# Fitting a nanobody to a head decoration protein

The nanobody in this tutorial covers a surface of strands and loops, with a small contribution from a helix, on a head decoration protein from Enterobacterales. Aliphatic and aromatic side chains share this surface with polar and charged ones.

Target sequence: MSEEVLTYFQPLGDSDPVYTARGAADLSAATPALTPLMLNETGKLVAWDGTKAGTAVGLLALSVADSATQVTYFKSGSWRLEDIQWPHGVSDEHLKRNAFVGTALSVV

Starting nanobody: EVQLVESGGGLVQPGRSLTLSCAASGFTVSSDFMGWYRQAPGKQRELVAAIYGGSPDYADSVKGRFTISRDNAKNSIYLQMNSLRPEDTALYYCAALVLRTRKEYWGQGTQVTVSS

Predicted complex (target, then binder):
């Protein structure tokens, strides 16, 4: 039996359905839960670098203490800006709010 | 207040089984991302099993031997550990990412020792 995907629709409020996926990762440092993730040049999940809108693909679901070659991440849902663990040095709010444009994940 | 309390650890012989329990309070286990981690001395903490929605995920090293499950009536998750090996010896932690608070919570840990 394949994993069921929760029905997605756009209700008001912060109770939107949340979907997860598991993916290959190349995390080499401590990474807290709700860190934005992106794909590197070899197609593995790494911490989002904060340089370009629309390049984040999900949020890390459970923290990594040291390193990980596989992770579970959130790929949908509405997440408050202040709850997300943004990379240090990213001050541009429009980059953060648009980090996930093109995905089912919203920053609110 | 969110709390996670693990129980069920102990000393067991290789090849035997053990069930860990994690009782949750302050949130509903059916609505949140939960998992079991373990940490052996001198090693990094690793995810063992996770559950959200009803589709569990497992680390490769435990797949086929360990089963994570949820009992909504007792607001608890469990880790059934079969065919235990000495390398499964570790401090086992229950963790949750509680979606209402958007925060990660940890239990105190329960020790599992697999030894003759």
């Amino acid at each position: 039996m394949s994993e069921e995907v929760l029905t997605y629709f756009q209700p008001l409020g912060d109770s939107d359905p949340v979907y997860t996926a598991r993916g290959a990762a190349d995390l080499s440092a401590a990474t807290p839960a709700l860190t934005p993730l992106m794909l590197n040049e070899t197609g593995k999940l790494v911490a989002w670098d904060g340089t370009k809108a629309g390049t984040a693909v999900g949020l890390l679901a459970l923290s990594v203490a040291d390193s990980a070659t596989q992770v579970t991440y959130f790929k949908s849902g509405s997440w408050r800006l202040e709850d997300i663990q943004w990379p240090h040095g990213v001050s541009d709010e429009h980059l953060k709010r648009n980090a996930f444009v093109g995905t089912a994940l919203s920053v609110v | 207040e969110v709390q996670l309390v693990e129980s069920g650890g102990g000393l067991v012989q290789p090849g035997r089984s053990l069930t860990l329990s994690c009782a949750a309070s302050g949130f509903t286990v059916s609505s949140d991302f939960m998992g079991w981690y373990r940490q052996a001395p001198g090693k990094q903490r690793e995810l063992v099993a996770a559950i959200y929605g009803g589709s569990p995920d497992y680390a490769d090293s435990v797949k086929g031997r360990f089963t994570i499950s949820r009992d909504n009536a007792k607001n608890s998750i469990y880790l059934q550990m079969n065919s235990l090996r000495p390398e499964d010896t570790a401090l086992y932690y229950c963790a949750a990412l509680v979606l209402r608070t958007r925060k990660e919570y940890w239990g105190q840990g329960t020790q599992v020792t697999v030894s003759s």

All structures and binding changes here come from computer predictions for each variant, not from measurements. Each trial makes replacements in the parent, the best design so far. Residues are numbered sequentially along each chain, not by an antibody scheme, and CDR1 to CDR3 are the nanobody's variable loops.

## Trial 1: R102M

Problem: Binder Arg102, in CDR3, rests against target Asp83. What happens when R102M removes its charge but keeps a long, flexible side chain?

Solution: The replacement is predicted to be neutral, and the parent stays. The variant's position on the target is too uncertain to show what methionine touches.

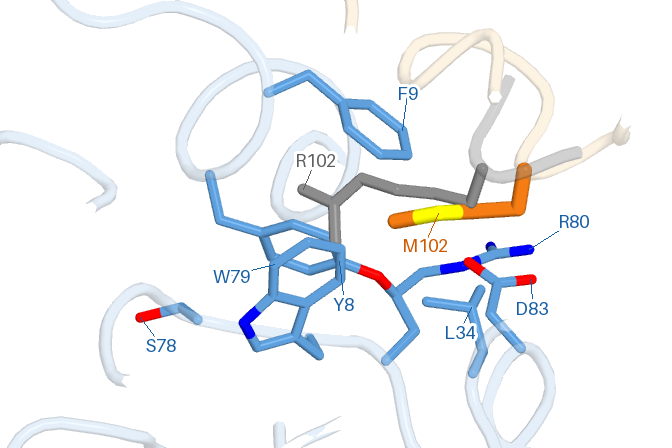
R102M near target Leu34, Trp79 and Asp83, with the old side chain in gray, the new one in orange and target residues in blue. The close-ups each come from a single predicted structure, whose polar contacts are dashed; some don't hold up in repeat predictions, and the text doesn't count them.

## Trial 2: S55R and E104A

Problem: Binder Ser55, in CDR2, has no consistent contact. Glu104, in CDR3, touches target Leu62 and hydrogen bonds to the backbone and side chain of target Ser63. How do S55R and E104A fare?

Solution: The pair comes out behind in the prediction and is dropped. No reliable complex emerges. Alanine cannot make glutamate's hydrogen bonds, a plausible cost, though Arg55 may also contribute.

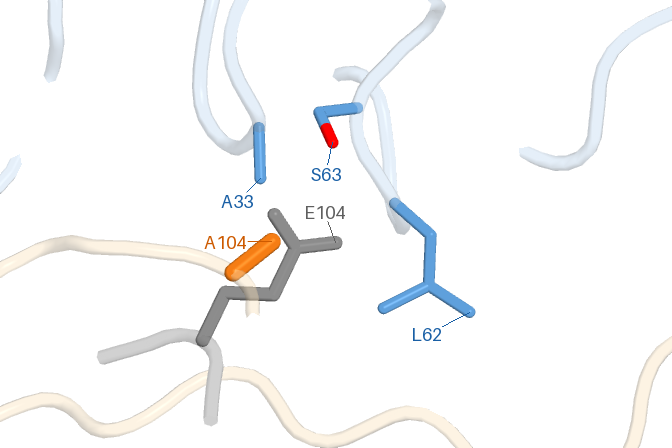
E104A beside target Ala33, Leu62 and Ser63.

## Trial 3: T101D and R102H

Problem: In CDR3, Thr101 has no regular partner, while Arg102 meets target Asp83. What follows when T101D and R102H make this loop more negative?

Solution: Predicted binding is about the same, so neither is kept. His102 hydrogen bonds to Asp83, but binder Phe33 loses target Thr20 and binder Glu104 loses target Leu62. These changes may cancel.

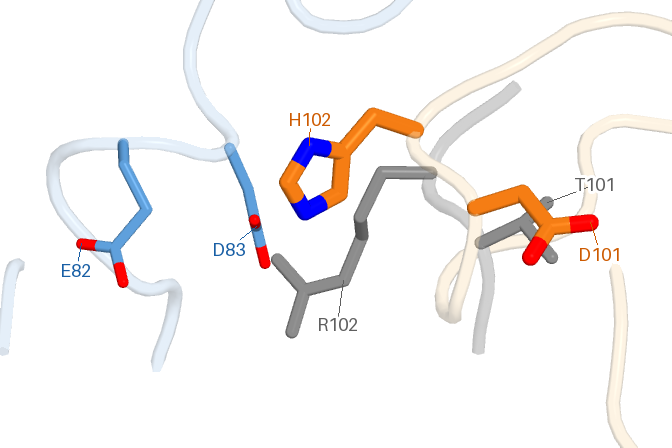
R102H and T101D near target Glu82 and Asp83, with the old binder laid onto the new pose.

## Trial 4: S55N and R102Y

Problem: S55N puts an amide on the binder's unengaged Ser55, and R102Y swaps the arginine beside target Asp83 for an aromatic residue. Does the prediction move?

Solution: The variant comes out about level with the parent, which stays. Its placement is uncertain, so contacts offer no explanation.

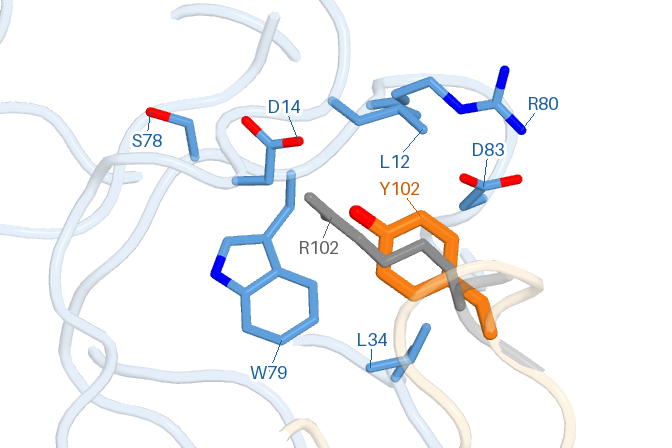
R102Y with target Leu34, Trp79, Arg80 and Asp83.

## Trial 5: S55T

Problem: Binder Ser55 has no lasting hold on the target. What does adding a methyl group through S55T do?

Solution: It is predicted to be neutral and is not retained. Thr55 also finds no steady partner, which probably explains the result. Binder Phe33 loses its contact with target Thr20 at no evident cost.

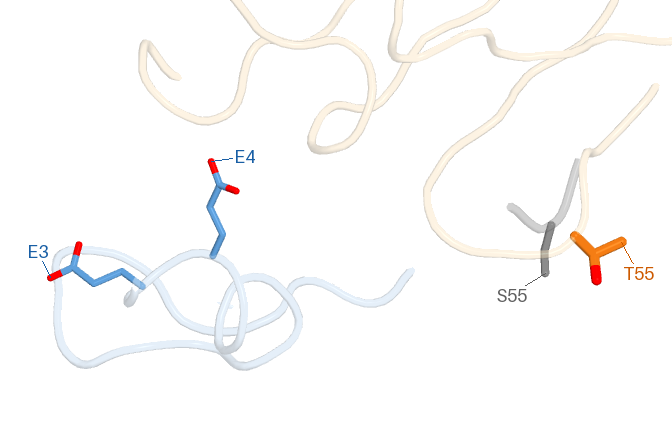
S55T with target Glu3 and Glu4.

## Trial 6: R102L

Problem: R102L puts a branched hydrocarbon where the binder's arginine meets target Asp83. How does leucine compare?

Solution: The prediction is essentially unchanged, and the parent remains. Leu102 touches target Leu34, Trp79 and Asp83, and the backbone of binder Tyr58 gains a hydrogen bond to target Arg22. However, binder Leu97 loses Leu34, so packing may be redistributed more than improved.

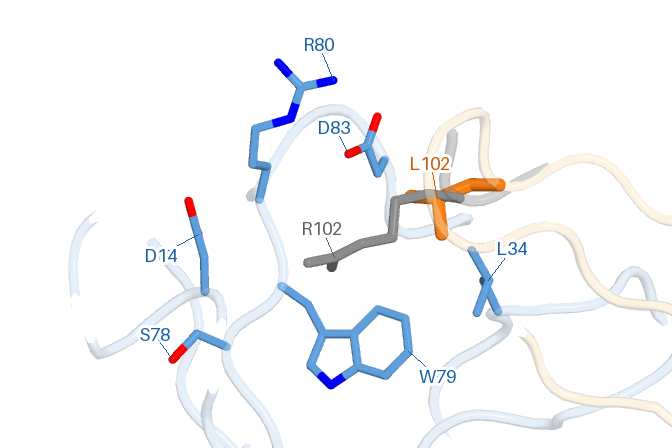
R102L among target Leu34, Trp79 and Asp83.

## Trial 7: Y52R and E104A

Problem: Binder Tyr52, in CDR2, lies against target Val18, while Glu104 touches target Leu62 and hydrogen bonds to Ser63. What is the effect of Y52R with E104A?

Solution: This variant is predicted to bind worse and is discarded. It has no dependable modelled arrangement. Both variants carrying E104A fall behind, which suggests that the glutamate matters, although a charge beside nonpolar Val18 could also hurt.

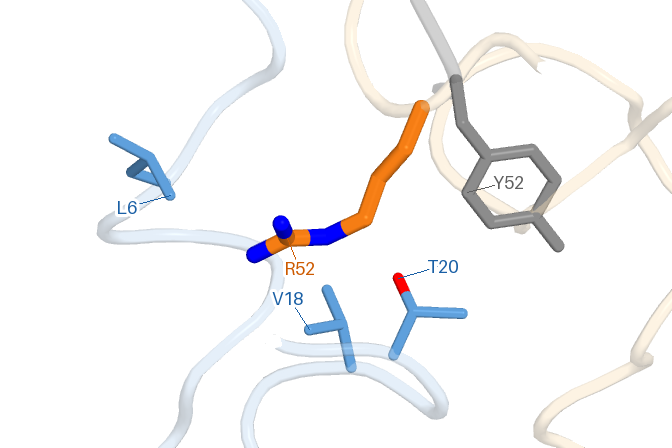
Y52R near target Leu6, Val18 and Thr20.

## Trial 8: Y52F and R102M

Problem: Y52F removes the hydroxyl from the binder ring touching target Val18, and R102M replaces the arginine at target Asp83. What do they do together?

Solution: They come out ahead in the prediction, and both enter the parent. Phe52 reaches target Thr20 and Phe74 as well as Val18, while Met102 lies against target Leu34, Trp79 and Asp83. Broader nonpolar packing is the likely reason. Since R102M alone is neutral in trial 1, the gain appears to need Y52F, by itself or in combination.

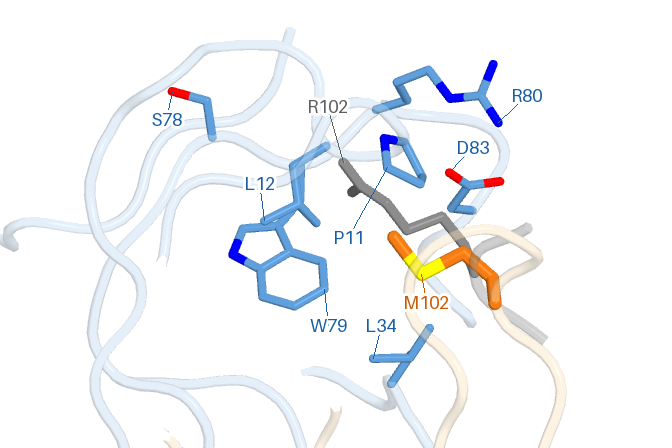
R102M with target Leu34, Trp79, Arg80 and Asp83.

## Trial 9: S31T and F33A

Problem: In CDR1, Ser31 has no stable contact, but Phe33 spans target Thr20, Ala61, Leu62, Thr72 and Phe74 in the starting complex. What comes of pairing S31T with F33A, which removes that ring?

Solution: The pair is predicted to be beneficial and is carried forward. Thr31 remains unengaged and binder Ala33 touches only Leu62, but the nanobody shifts. Binder Tyr37 now hydrogen bonds to the target Ser63 backbone, binder Leu47 meets Leu62, and binder Leu97 reaches the target's own Ala33, while Glu104 loses Leu62. The bulky ring may have prevented this seating, though neither replacement is tested alone.

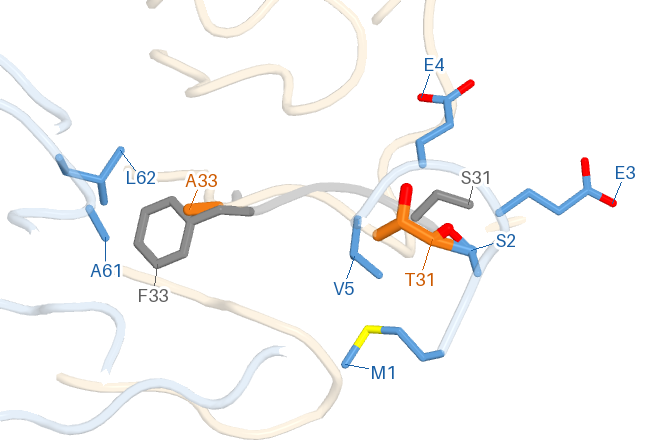
F33A and S31T with target Met1 to Val5, Ala61 and Leu62.

## Trial 10: A50L

Problem: Binder Ala50, in CDR2, only grazes target Leu62 and Thr72. How does the larger side chain of A50L fare?

Solution: The variant is predicted to bind better and becomes the parent. Leu50 settles against both residues, and binder Asp57 gains a hydrogen bond to Thr72. Leucine probably fills space that alanine leaves empty, burying more nonpolar surface.

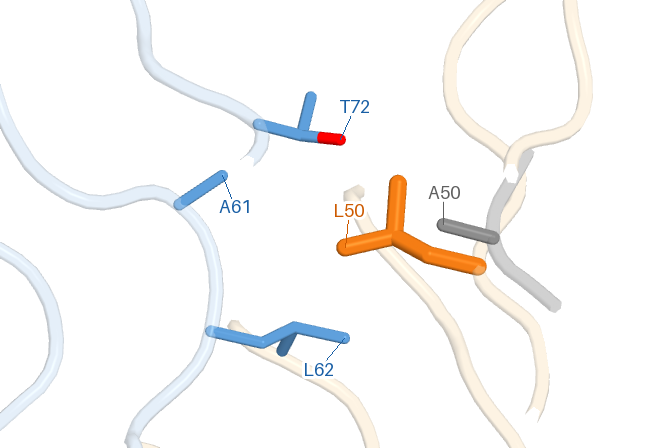
A50L beside target Ala61, Leu62 and Thr72.

## Trial 11: M102R

Problem: Binder Met102 contacts target Leu34, Trp79 and Asp83. Does it matter if M102R restores the original arginine?

Solution: The reversal comes out far behind in the prediction, so methionine stays. Arg102 keeps Trp79 and Asp83 but loses Leu34 and brings its positive charge near target Arg80. Elsewhere, binder Leu47, Phe52 and Asp57 lose their respective links to target Leu62, Val18 and Thr72. Repulsion and looser packing are likely causes. The contrast with trial 1 suggests that a residue's value depends on the surrounding interface.

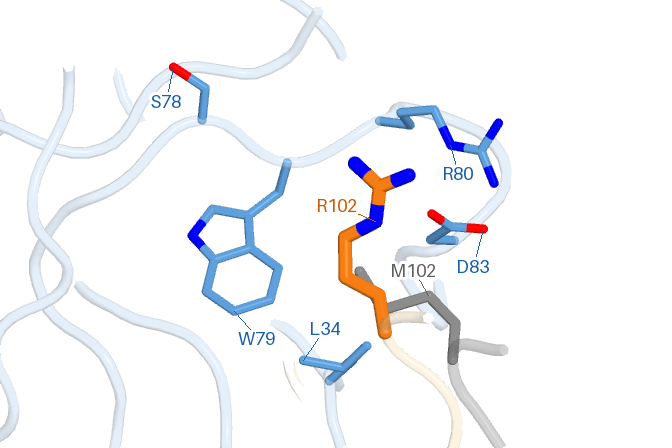
M102R near target Leu34, Trp79, Arg80 and Asp83.

## Trial 12: F52L and Y58A

Problem: Binder Phe52 covers target Val18, Thr20 and Phe74, whereas Tyr58 has no persistent contact. What happens when F52L and Y58A remove both CDR2 rings?

Solution: The combination is predicted to be strongly deleterious and is set aside. The complex cannot be modelled with confidence. Leucine may be too small to stand in for the flat ring, but a cost from Y58A cannot be excluded.

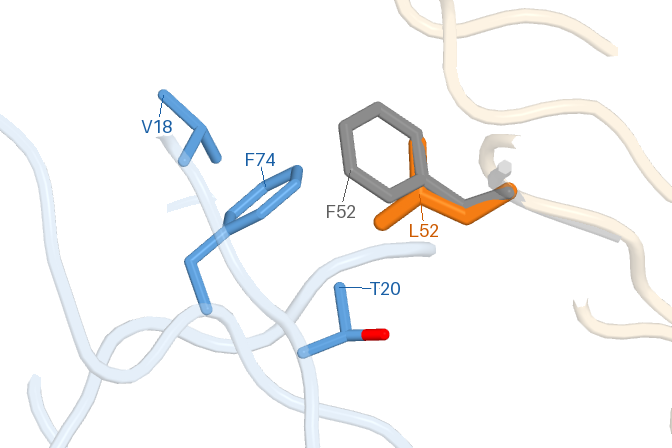
F52L near target Val18, Thr20 and Phe74, with the variant laid onto the parent's pose.

## Trial 13: S55D and Y58H

Problem: Neither Ser55 nor Tyr58 in CDR2 holds a steady target contact. Do S55D and Y58H make a difference?

Solution: Together they come out ahead in the prediction, and both join the parent. Asp55 has no consistent partner, and His58 merely brushes target Arg22 and Gln70. These contacts do not explain the gain, and neither replacement can be credited separately.

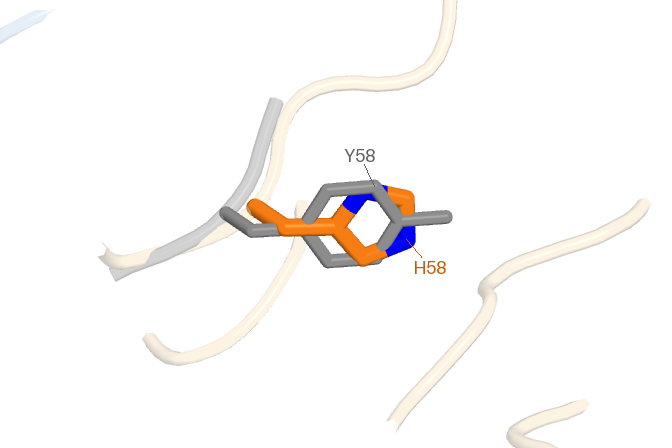
Y58H, with no target residue close enough to be drawn.

## Trial 14: A33V and F52Y

Problem: Binder Ala33 touches target Leu62, and Phe52 sits on target Val18, Thr20 and Phe74. How does the interface respond when A33V and F52Y enlarge both side chains?

Solution: Predicted binding is far worse, and the parent stands. Val33 adds Phe74 and Tyr52 keeps the ring's partners, but binder Leu47 loses Leu62. The contacts hardly account for so large a drop. Valine may crowd the site, or the hydroxyl may be costly to bury.

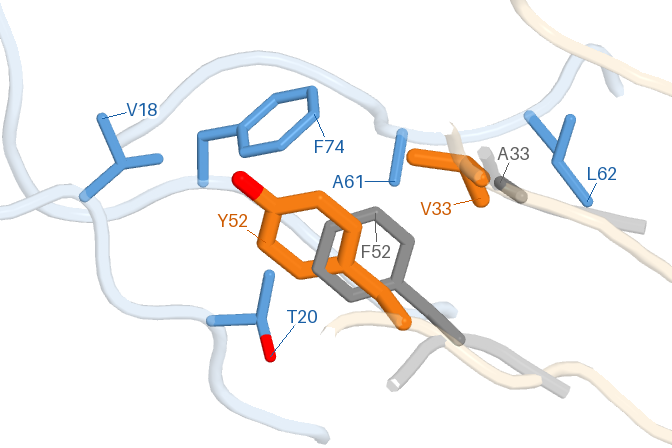
F52Y and A33V with target Val18, Thr20, Leu62 and Phe74.

## Trial 15: D57Y and L99W

Problem: Binder Asp57, in CDR2, forms a salt bridge with target Arg22 and a hydrogen bond to Thr72. Leu99, in CDR3, leans on target Trp79. What do the aromatic replacements D57Y and L99W bring?

Solution: They are predicted to be neutral overall and are not kept. Tyr57 touches Arg22 without either polar bond, while Trp99 reaches target Phe74 as well as Trp79. Binder Leu47 and Leu97 lose target Leu62 and Ala33, respectively, but binder Lys63 no longer sits near the like charge of Arg22. Gains and losses may balance.

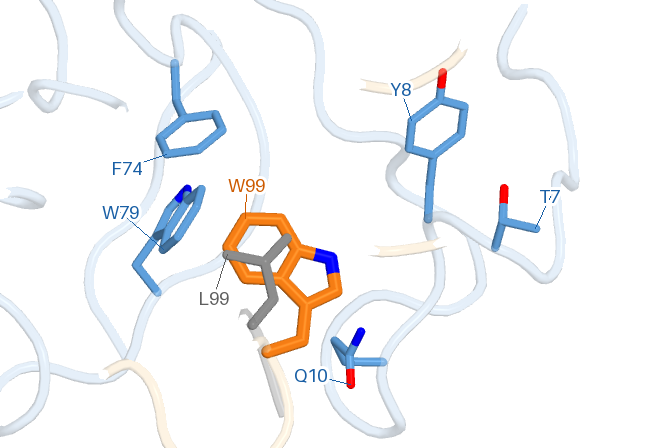
L99W near target Tyr8, Phe74 and Trp79.

## Trial 16: F52Y and L97I

Problem: Binder Phe52 contacts target Val18, Thr20 and Phe74, and Leu97, in CDR3, contacts target Ala33, Leu34 and Phe74. What if F52Y adds a hydroxyl while L97I moves a branch toward the backbone?

Solution: The variant falls far behind in the prediction and is dropped. With no trustworthy structure, the cause is unclear, as either replacement could disturb packing around Phe74.

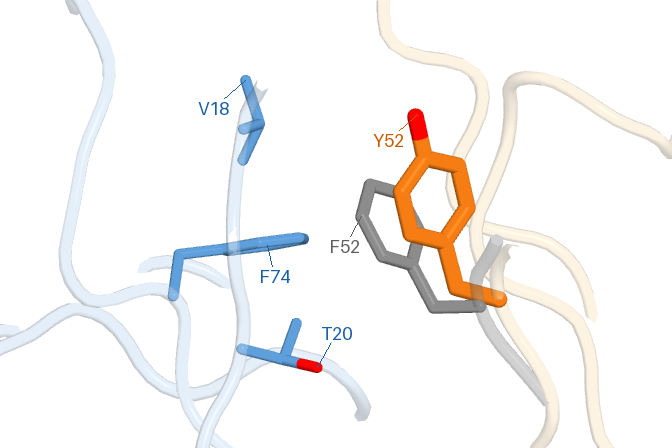
F52Y beside target Val18, Thr20 and Phe74, with the variant superimposed on the parent's pose.

## Trial 17: F52Y and A96Y

Problem: Binder Ala96, in CDR3, scarcely reaches target Leu62, while Phe52 rests on target Val18, Thr20 and Phe74. How does A96Y fare alongside F52Y?

Solution: The pair is predicted to bind far worse, leaving the parent in place. No convincing placement is found, and Tyr96 may simply be too bulky. Still, every variant carrying F52Y falls far behind, which casts suspicion on the hydroxyl without isolating it.

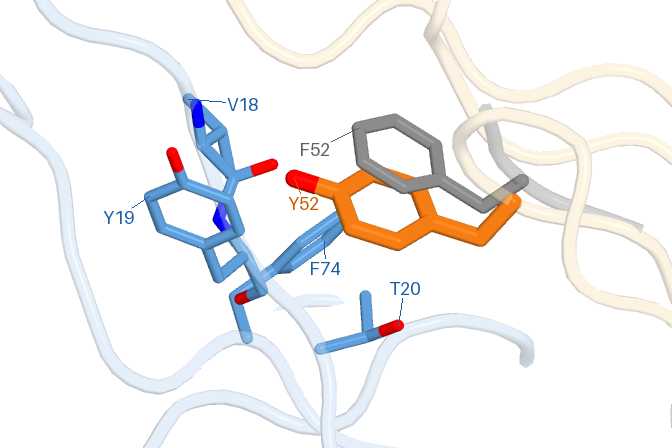
F52Y near target Val18, Tyr19, Thr20 and Phe74, with the variant laid onto the parent's pose.

## What this target wants from a binder

The best design is the one from trial 13, carrying S31T, F33A, A50L, Y52F, S55D, Y58H and R102M. It is predicted to bind far better than the start, with moderate confidence in its modelled interface.

Final nanobody: EVQLVESGGGLVQPGRSLTLSCAASGFTVSTDAMGWYRQAPGKQRELVALIFGGDPDHADSVKGRFTISRDNAKNSIYLQMNSLRPEDTALYYCAALVLRTMKEYWGQGTQVTVSS

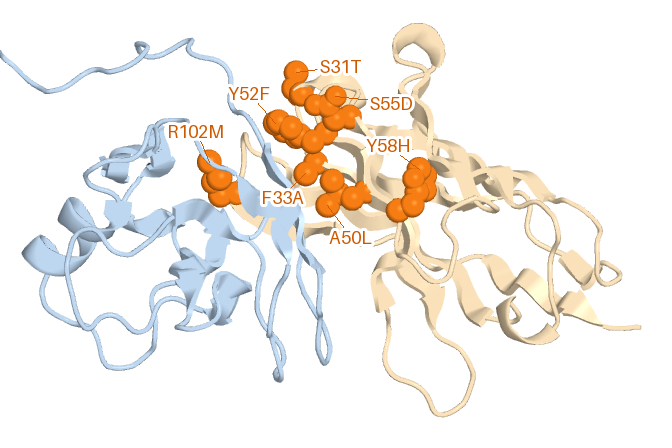
The final complex, with the target in pale blue, the binder in pale orange and side chains that differ from the start as orange spheres.

The predictions favor nonpolar side chains fitted to neighboring patches. Binder Ala33, Leu47 and Leu50 gather around target Leu62, pairing a small residue at 33 with a larger one at 50. Binder Phe52 lays a ring without a hydroxyl over target Val18, Thr20 and Phe74. In CDR3, Leu97, Leu99 and Met102 together cover target Leu34, Phe74 and Trp79.

Polar contacts complete the modelled interface. Binder Tyr37 and Glu104 hydrogen bond to target Ser63. Binder Asp57 engages target Arg22 and Thr72, although it appears replaceable when L99W accompanies the change. Binder Asp55 and His58 are favored as a pair for reasons the contacts leave open.

In this final arrangement, the predictions argue most directly against arginine at binder position 102, near target Arg80. On the less certain evidence of paired replacements, they also favor keeping Phe52, Leu97 and Glu104 and avoiding extra bulk at binder positions 33 and 96.